The target is Stage 0 sporulation protein B (sporulation initiation phosphotransferase) from Bacillaceae.

Target sequence: MKKEWDTLEVLKHARHDWLNRLQLIQGNLSLNKVDRVKEIIGEIIVEARQEAQLTNLNLPQFASAQLTCNWDQHYFRLDYEVNKSSTIQHLDDKVLANWTNELFEILDASVEKFQENHLSVMIQADEEETRFFFDFSGILINTSNIIQFLEKPLNSTMSVRATAVTDEEISFEVFTIAAERV

Starting binder: SDLEEQAARKRIRLREIEEMLEEVDAGADSDLTEEEREERRRQLEREYRRVQRLLAYLEEMMQ

This is the structural model for those sequences.
């Protein structure tokens, strides 16, 4: 079931994330690692731009799932990158978000707990098509659950294509092409 | 382009991981036990393969 976040909970998590970033900067400054501090600040700036690009897709429930994933107690960590960003108007946000939350649940049930498990999501949204590349890295104790999930139709306009499935790596794409108009 | 910038960041990260692996293999942090050093190596190797896959995907998209 999808978790609803109230405003104060969101602000609390966001504050903790900012404090962690500031503490990392302060720690490296205390060690006189100025070049490392410059890198950290650059990474923070990139991350802020990525967040803006994600929210500009006009997929608010999907974006929320990505933004809040690491605030939940998952047995994996998530990162995302937005390679191109334009408003997406032909995708069903609720269907995509529900599918994404089901993926998170299947991963939690399928990974070796207390190991470093990582899910990367690359989003390419342009005028002709939208592609979401998912890459899992870690240790899987049940790959058949994930395979069965990926084989299910997402809906009539979005397709899933797996490119790698092993007990340590899973890669697949979710994609659509804008429907031809009548 | 955004794809080229992201690919460039991945290439930099790969180089950084290579340097970290060299440091682990050289025993730069003598506080680690052999088991801890091997676990660190495995973590770095997993990240290296992950970044390689992401870079390969970006490079395919740029074709």
């Amino acid at each position: 079931m999808k978790k609803e976040w109230d405003t104060l909970e969101v602000l609390k998590h966001a504050r903790h994330d900012w404090l962690n970033r500031l503490q990392l900067i302060q720690g490296n400054l205390s060690l006189n690692k100025v070049d490392r501090v410059k890198e950290i600040i650059g990474e923070i700036i990139v991350e802020a731009r990525q967040e803006a690009q994600l929210t500009n897709l006009n997929l608010p429930q999907f974006a929320s799932a990505q933004l809040t994933c690491n605030w939940d107690q998952h047995y994996f960590r998530l990162d995302y990158e937005v390679n191109k960003s334009s408003t997406i108007q032909h995708l069903d946000d609720k269907v995509l978000a529900n599918w994404t939350n089901e993926l998170f649940e299947i991963l939690d049930a399928s990974v070796e707990k207390f190991q470093e498990n990582h899910l990367s999501v690359m989003i390419q949204a342009d005028e002709e098509e939208t592609r979401f590349f998912f890459d899992f890295s870690g240790i899987l104790i049940n790959t058949s659950n994930i395979i069965q999930f990926l084989e299910k139709p997402l809906n009539s306009t979005m397709s899933v294509r797996a490119t790698a499935v092993t007990d340590e790596e899973i890669s697949f794409e979710v994609f659509t092409i804008a429907a031809e108009r009548v | 382009s955004d794809l080229e910038e992201q690919a460039a960041r991945k290439r930099i990260r790969l180089r950084e991981i290579e340097e970290m692996l060299e440091e682990v293999d050289a025993g730069a942090d003598s506080d680690l036990t052999e088991e801890e050093r091997e676990e660190r190596r495995r973590q770095l190797e997993r990240e290296y393969r992950r970044v390689q896959r992401l870079l390969a995907y970006l490079e395919e998209m740029m074709q």

Every structure and outcome here is a computed prediction, not a laboratory measurement.

## Mutant 1: Q43E, R46Y, L58M

On the binder's second helix, Q43 grazes target E116, R46 grazes E116 and S137, and L58 rests against M122. The predicted verdict is a loss, so the starting design remains the incumbent. Y46 hydrogen-bonds to target D79 and meets H118, M58 keeps M122, and E43 finds no stable partner. The binder shifts and its L3 and Q6 lose their contacts, which may explain the cost.

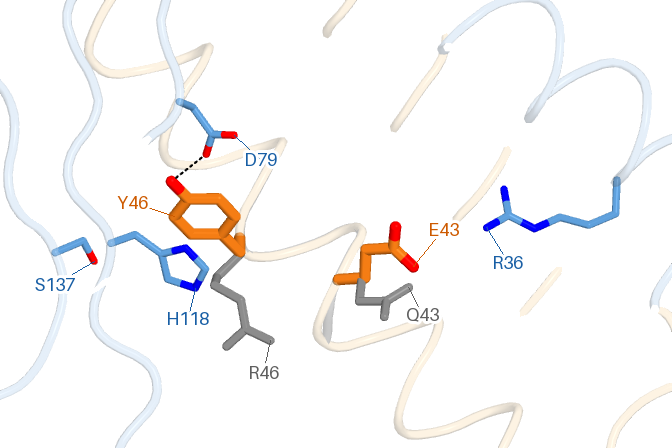
R46Y and Q43E near target D79, H118 and S137, with the old binder overlaid on the new pose (old side chains gray, new orange, target blue). Dashes in these pictures mark polar contacts in a single prediction; the discussion ignores those that don't recur across predictions.

## Mutant 2: D2Q

D2, at the start of the first helix, only brushes target Q53 and N83. Glutamine likely makes a tighter binder, and the mutant becomes the incumbent. Q2 hydrogen-bonds to target Q53 and the V82 backbone. Its longer side chain can donate hydrogen bonds, unlike aspartate, and probably secures this end of the helix.

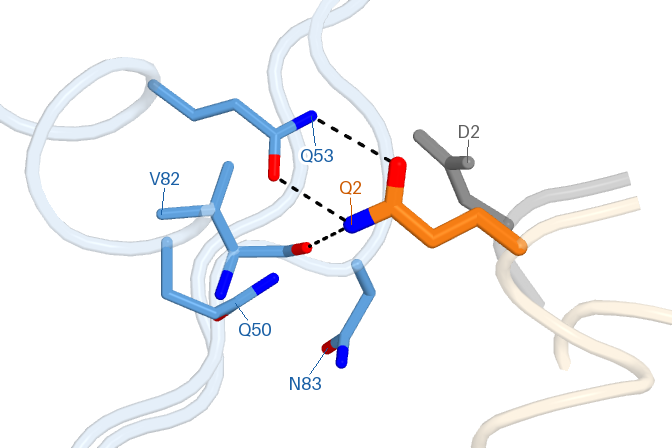
D2Q with target Q50, Q53, V82 and N83.

## Mutant 3: R9Q, K10R, R53K

Binder R9 lies against target V46, while K10 forms a salt bridge with E81 and R53 with D135 and E169. In the model, these substitutions seem to hurt binding badly and are dropped. No reliable pose emerges. Lysine may be unable to replace arginine's branched tip at position 53, but any of the three could be responsible.

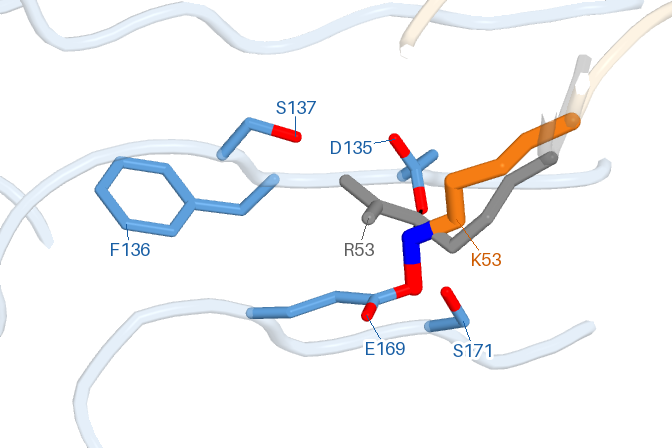
R53K with target D135, F136, S137, E169 and S171.

## Mutant 4: R9E, K10Y, R50K

Besides R9 and K10, this mutant replaces binder R50, which pairs with target D79 and lies against H118 and S137. It is predicted to yield a much looser binder and is discarded. K50 retains the D79 salt bridge, Y10 hydrogen-bonds to E81, and E9 has no lasting contact. The pose moves and binder Q2 loses its hydrogen bonds. Removing two positive charges from the first helix may contribute.

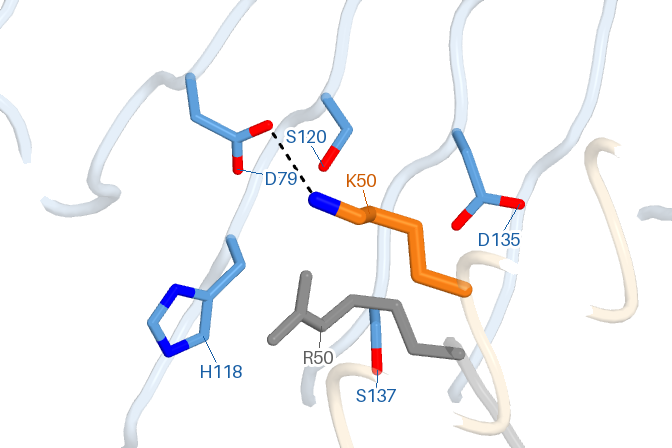
R50K with target D79, H118, S120, D135 and S137.

## Mutant 5: R37A, Q43E, R50S

Binder R37 has no regular partner, Q43 grazes target E116, and R50 pairs with D79. The predicted binding outlook is positive, and all three substitutions enter the incumbent. S50 hydrogen-bonds to target D135, A37 stays uninvolved, and E43 contacts E116 despite their like charges. Binder R46 now engages target S137 and E168, and R53 bonds to the F136 backbone. A smaller residue 50 may let these arginines settle closer, although no substitution is tested alone.

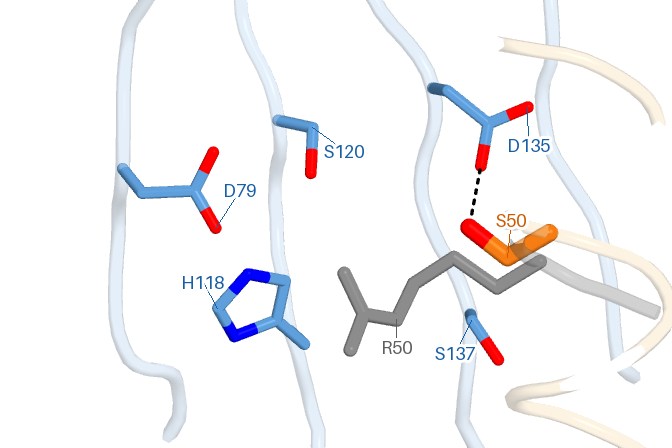
R50S with target D79, H118, S120, D135 and S137.

## Mutant 6: K10N

Binder K10 supplies the salt bridge to target E81. The computed verdict is a large loss, and lysine stays. N10 only skims target E81 and M122. Short and neutral, it apparently lacks the reach and charge needed to hold the first helix here.

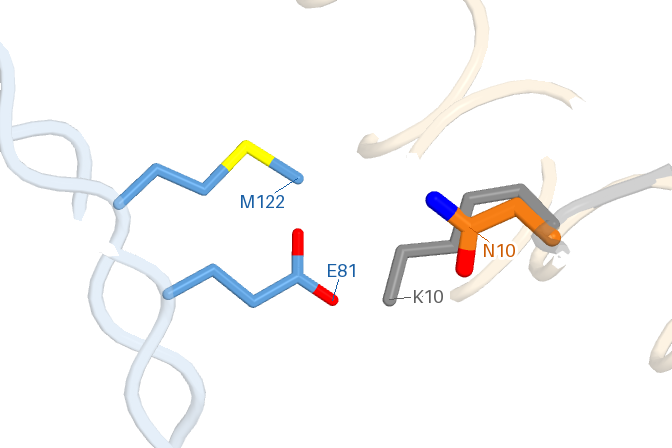
K10N with target E81 and M122.

## Mutant 7: M61Q

M61, near the binder's C terminus, rests on target Q124. Glutamine likely makes binding neither tighter nor looser, so the incumbent stands. Q61 keeps the contact, suggesting that this polar edge accepts either of two similarly sized side chains.

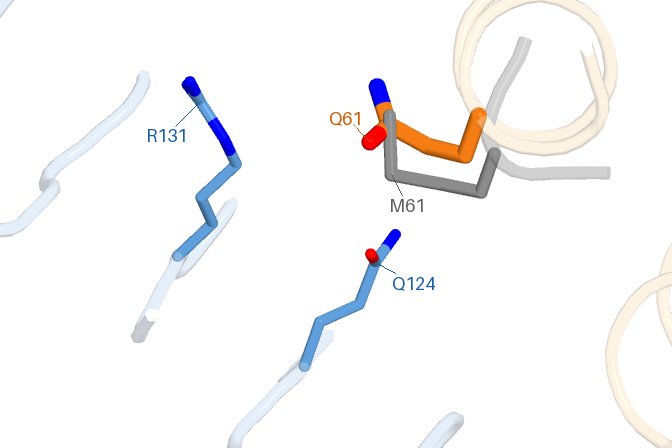
M61Q with target Q124 and R131.

## Mutant 8: R46E

Binder R46 pairs with target E168, lies along G138 and I139, and makes a backbone hydrogen bond with S137. Glutamate seems to hurt predicted binding severely and is rejected. The complex has no dependable pose, probably because reversing the charge turns attraction to E168 into repulsion.

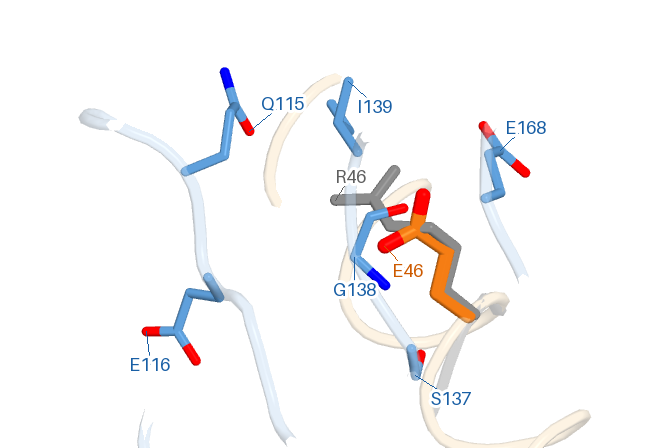
R46E overlaid on the earlier pose, with target E116, S137, G138, I139 and E168.

## Mutant 9: L21M

L21, in the binder's first helix, has no persistent target contact. Methionine yields a binder predicted to match the incumbent and is not adopted. M21 also stays off the interface, where a conservative hydrophobic exchange should matter little.

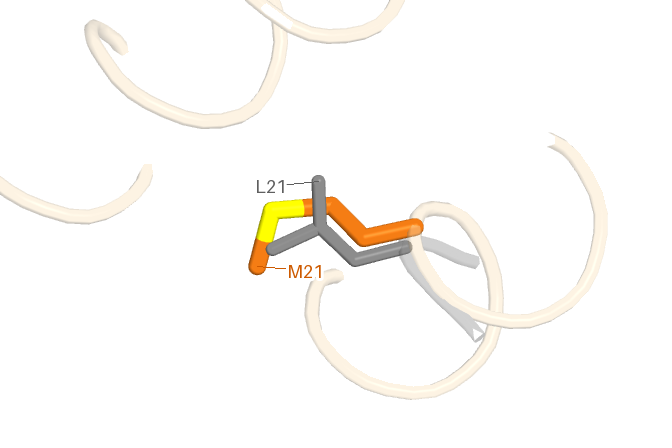
L21M, with no target residue near enough to draw.

## Mutant 10: Y57N

Binder Y57 covers target M122 and F133 and hydrogen-bonds to E173. The binding outlook is likely neutral, and tyrosine stays. N57 still touches M122 and F133 but bonds to target Q124 instead. That new bond may offset the lost contacts, so the ring appears dispensable.

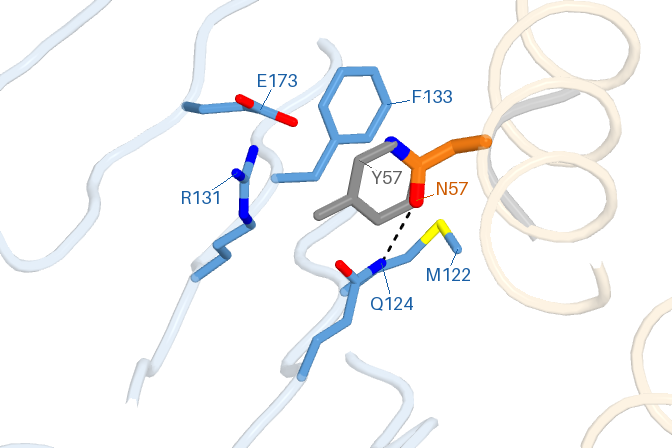
Y57N with target M122, Q124, F133 and E173.

## Mutant 11: S50L

Binder S50 hydrogen-bonds to target D135. The predicted verdict on leucine is a loss, leaving the incumbent unchanged. L50 presses against D135 and S137 but has no side-chain donor. Binder L54 loses target F133, and Y57 trades E173 for D135 and S171. Nonpolar bulk probably suits this polar spot poorly and disturbs its neighbors.

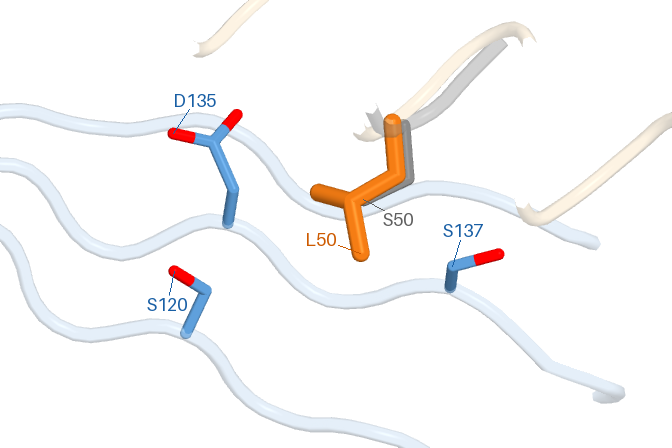
S50L with target S120, D135 and S137.

## Mutant 12: E43N

Binder E43 sits against the like-charged target E116. Asparagine likely leaves affinity about the same and is not carried forward. N43 replaces the repulsion with a hydrogen bond to E116. The better-looking chemistry brings no clear benefit, perhaps because this contact is peripheral.

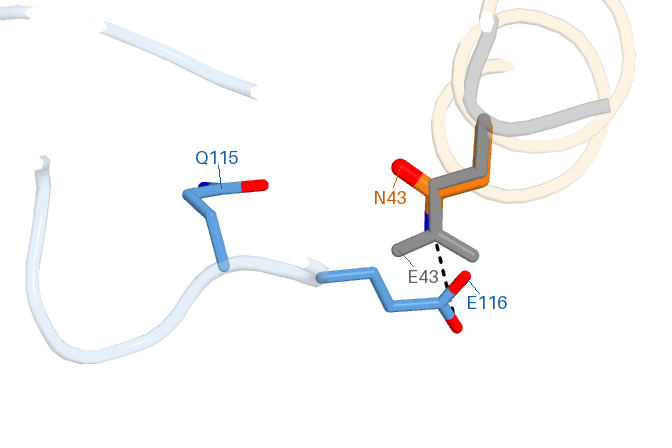
E43N with target Q115 and E116.

## Mutant 13: K10F, R53Q, L58F

Binder K10 pairs with target E81, and L58 touches M122. R53 bridges D135 and E169 while hydrogen-bonding to S171 and the F136 backbone. The substitutions seem very damaging to modelled binding, and none is kept. No trustworthy pose is found. Losing two positive charges that face acidic residues is a plausible cause, but the effect of F58 cannot be separated.

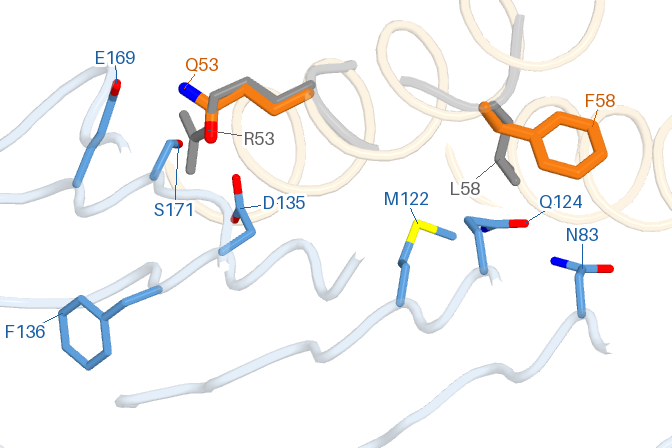
R53Q and L58F overlaid on the earlier pose, with target N83, M122, D135 and E169.

## Mutant 14: E47R

Binder E47 just reaches target S137. Arginine is expected to yield an equivalent binder, so the incumbent remains. R47 lies against target H118, while binder R46 moves its hydrogen bond from S137 to G138. The added charge finds no salt bridge, which may be why little changes.

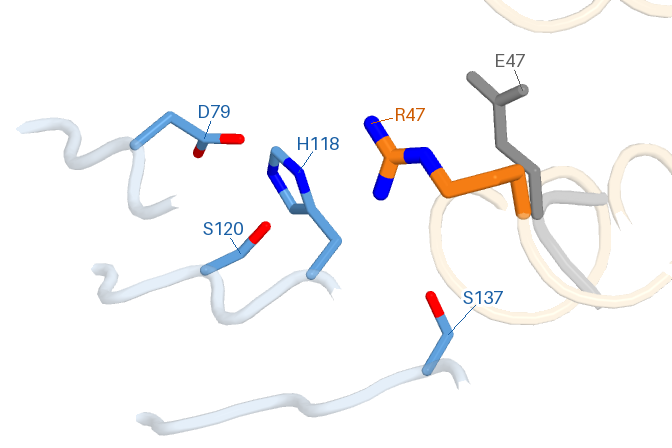
E47R with target D79, H118, S120 and S137.

## Mutant 15: Q2Y, Q6T, Y57K

Binder Q2 hydrogen-bonds to target Q53 and V82, Q6 to N83, and Y57 to E173. The predicted binding outlook is negative, and the substitutions are dropped. K57 keeps target M122 and F133 and forms a salt bridge with E173, but Y2 and T6 make only glancing contacts. Because position 57 tolerates asparagine, the lost first-helix hydrogen bonds are the likelier, though unproven, cause.

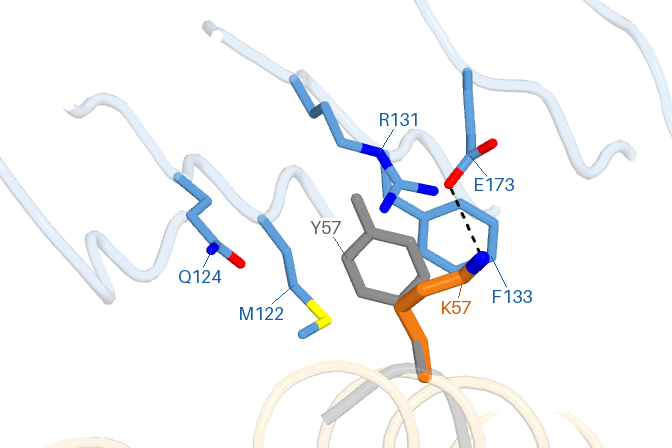
Y57K with target M122, Q124, F133 and E173.

## What the target wants

The best design is mutant 5, carrying D2Q, R37A, Q43E and R50S. It is predicted to bind far better than the start, with a confidently modelled interface.

Final binder: SQLEEQAARKRIRLREIEEMLEEVDAGADSDLTEEEAEERRRELEREYRSVQRLLAYLEEMMQ

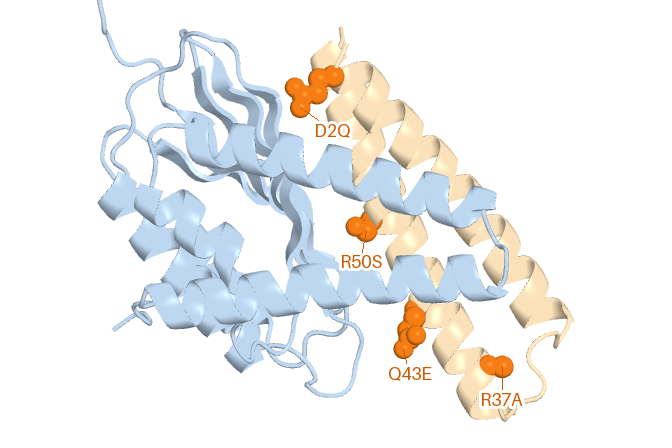
The final complex, with the target pale blue, the binder pale orange and the substituted side chains as orange spheres.

On the binder's first helix, the predictions favor glutamines at 2 and 6, hydrogen-bonding to target Q53, V82 and N83, and lysine at 10 opposite E81. On the second, they favor arginine at 46 against target E168 and a small polar residue at 50 beside D135. Binder R49 and R53 complete the pairing with the acidic D135, E168 and E169, while L54 and L58 cover the hydrophobic patch of target M122 and F133, although none of these four is tested alone.

Binder positions 21, 43, 47, 57 and 61 each tolerate the single substitution tried. The predictions argue against removing the charge at 10, reversing it at 46, placing nonpolar bulk at 50, or giving up the hydrogen bonds near the binder's N terminus.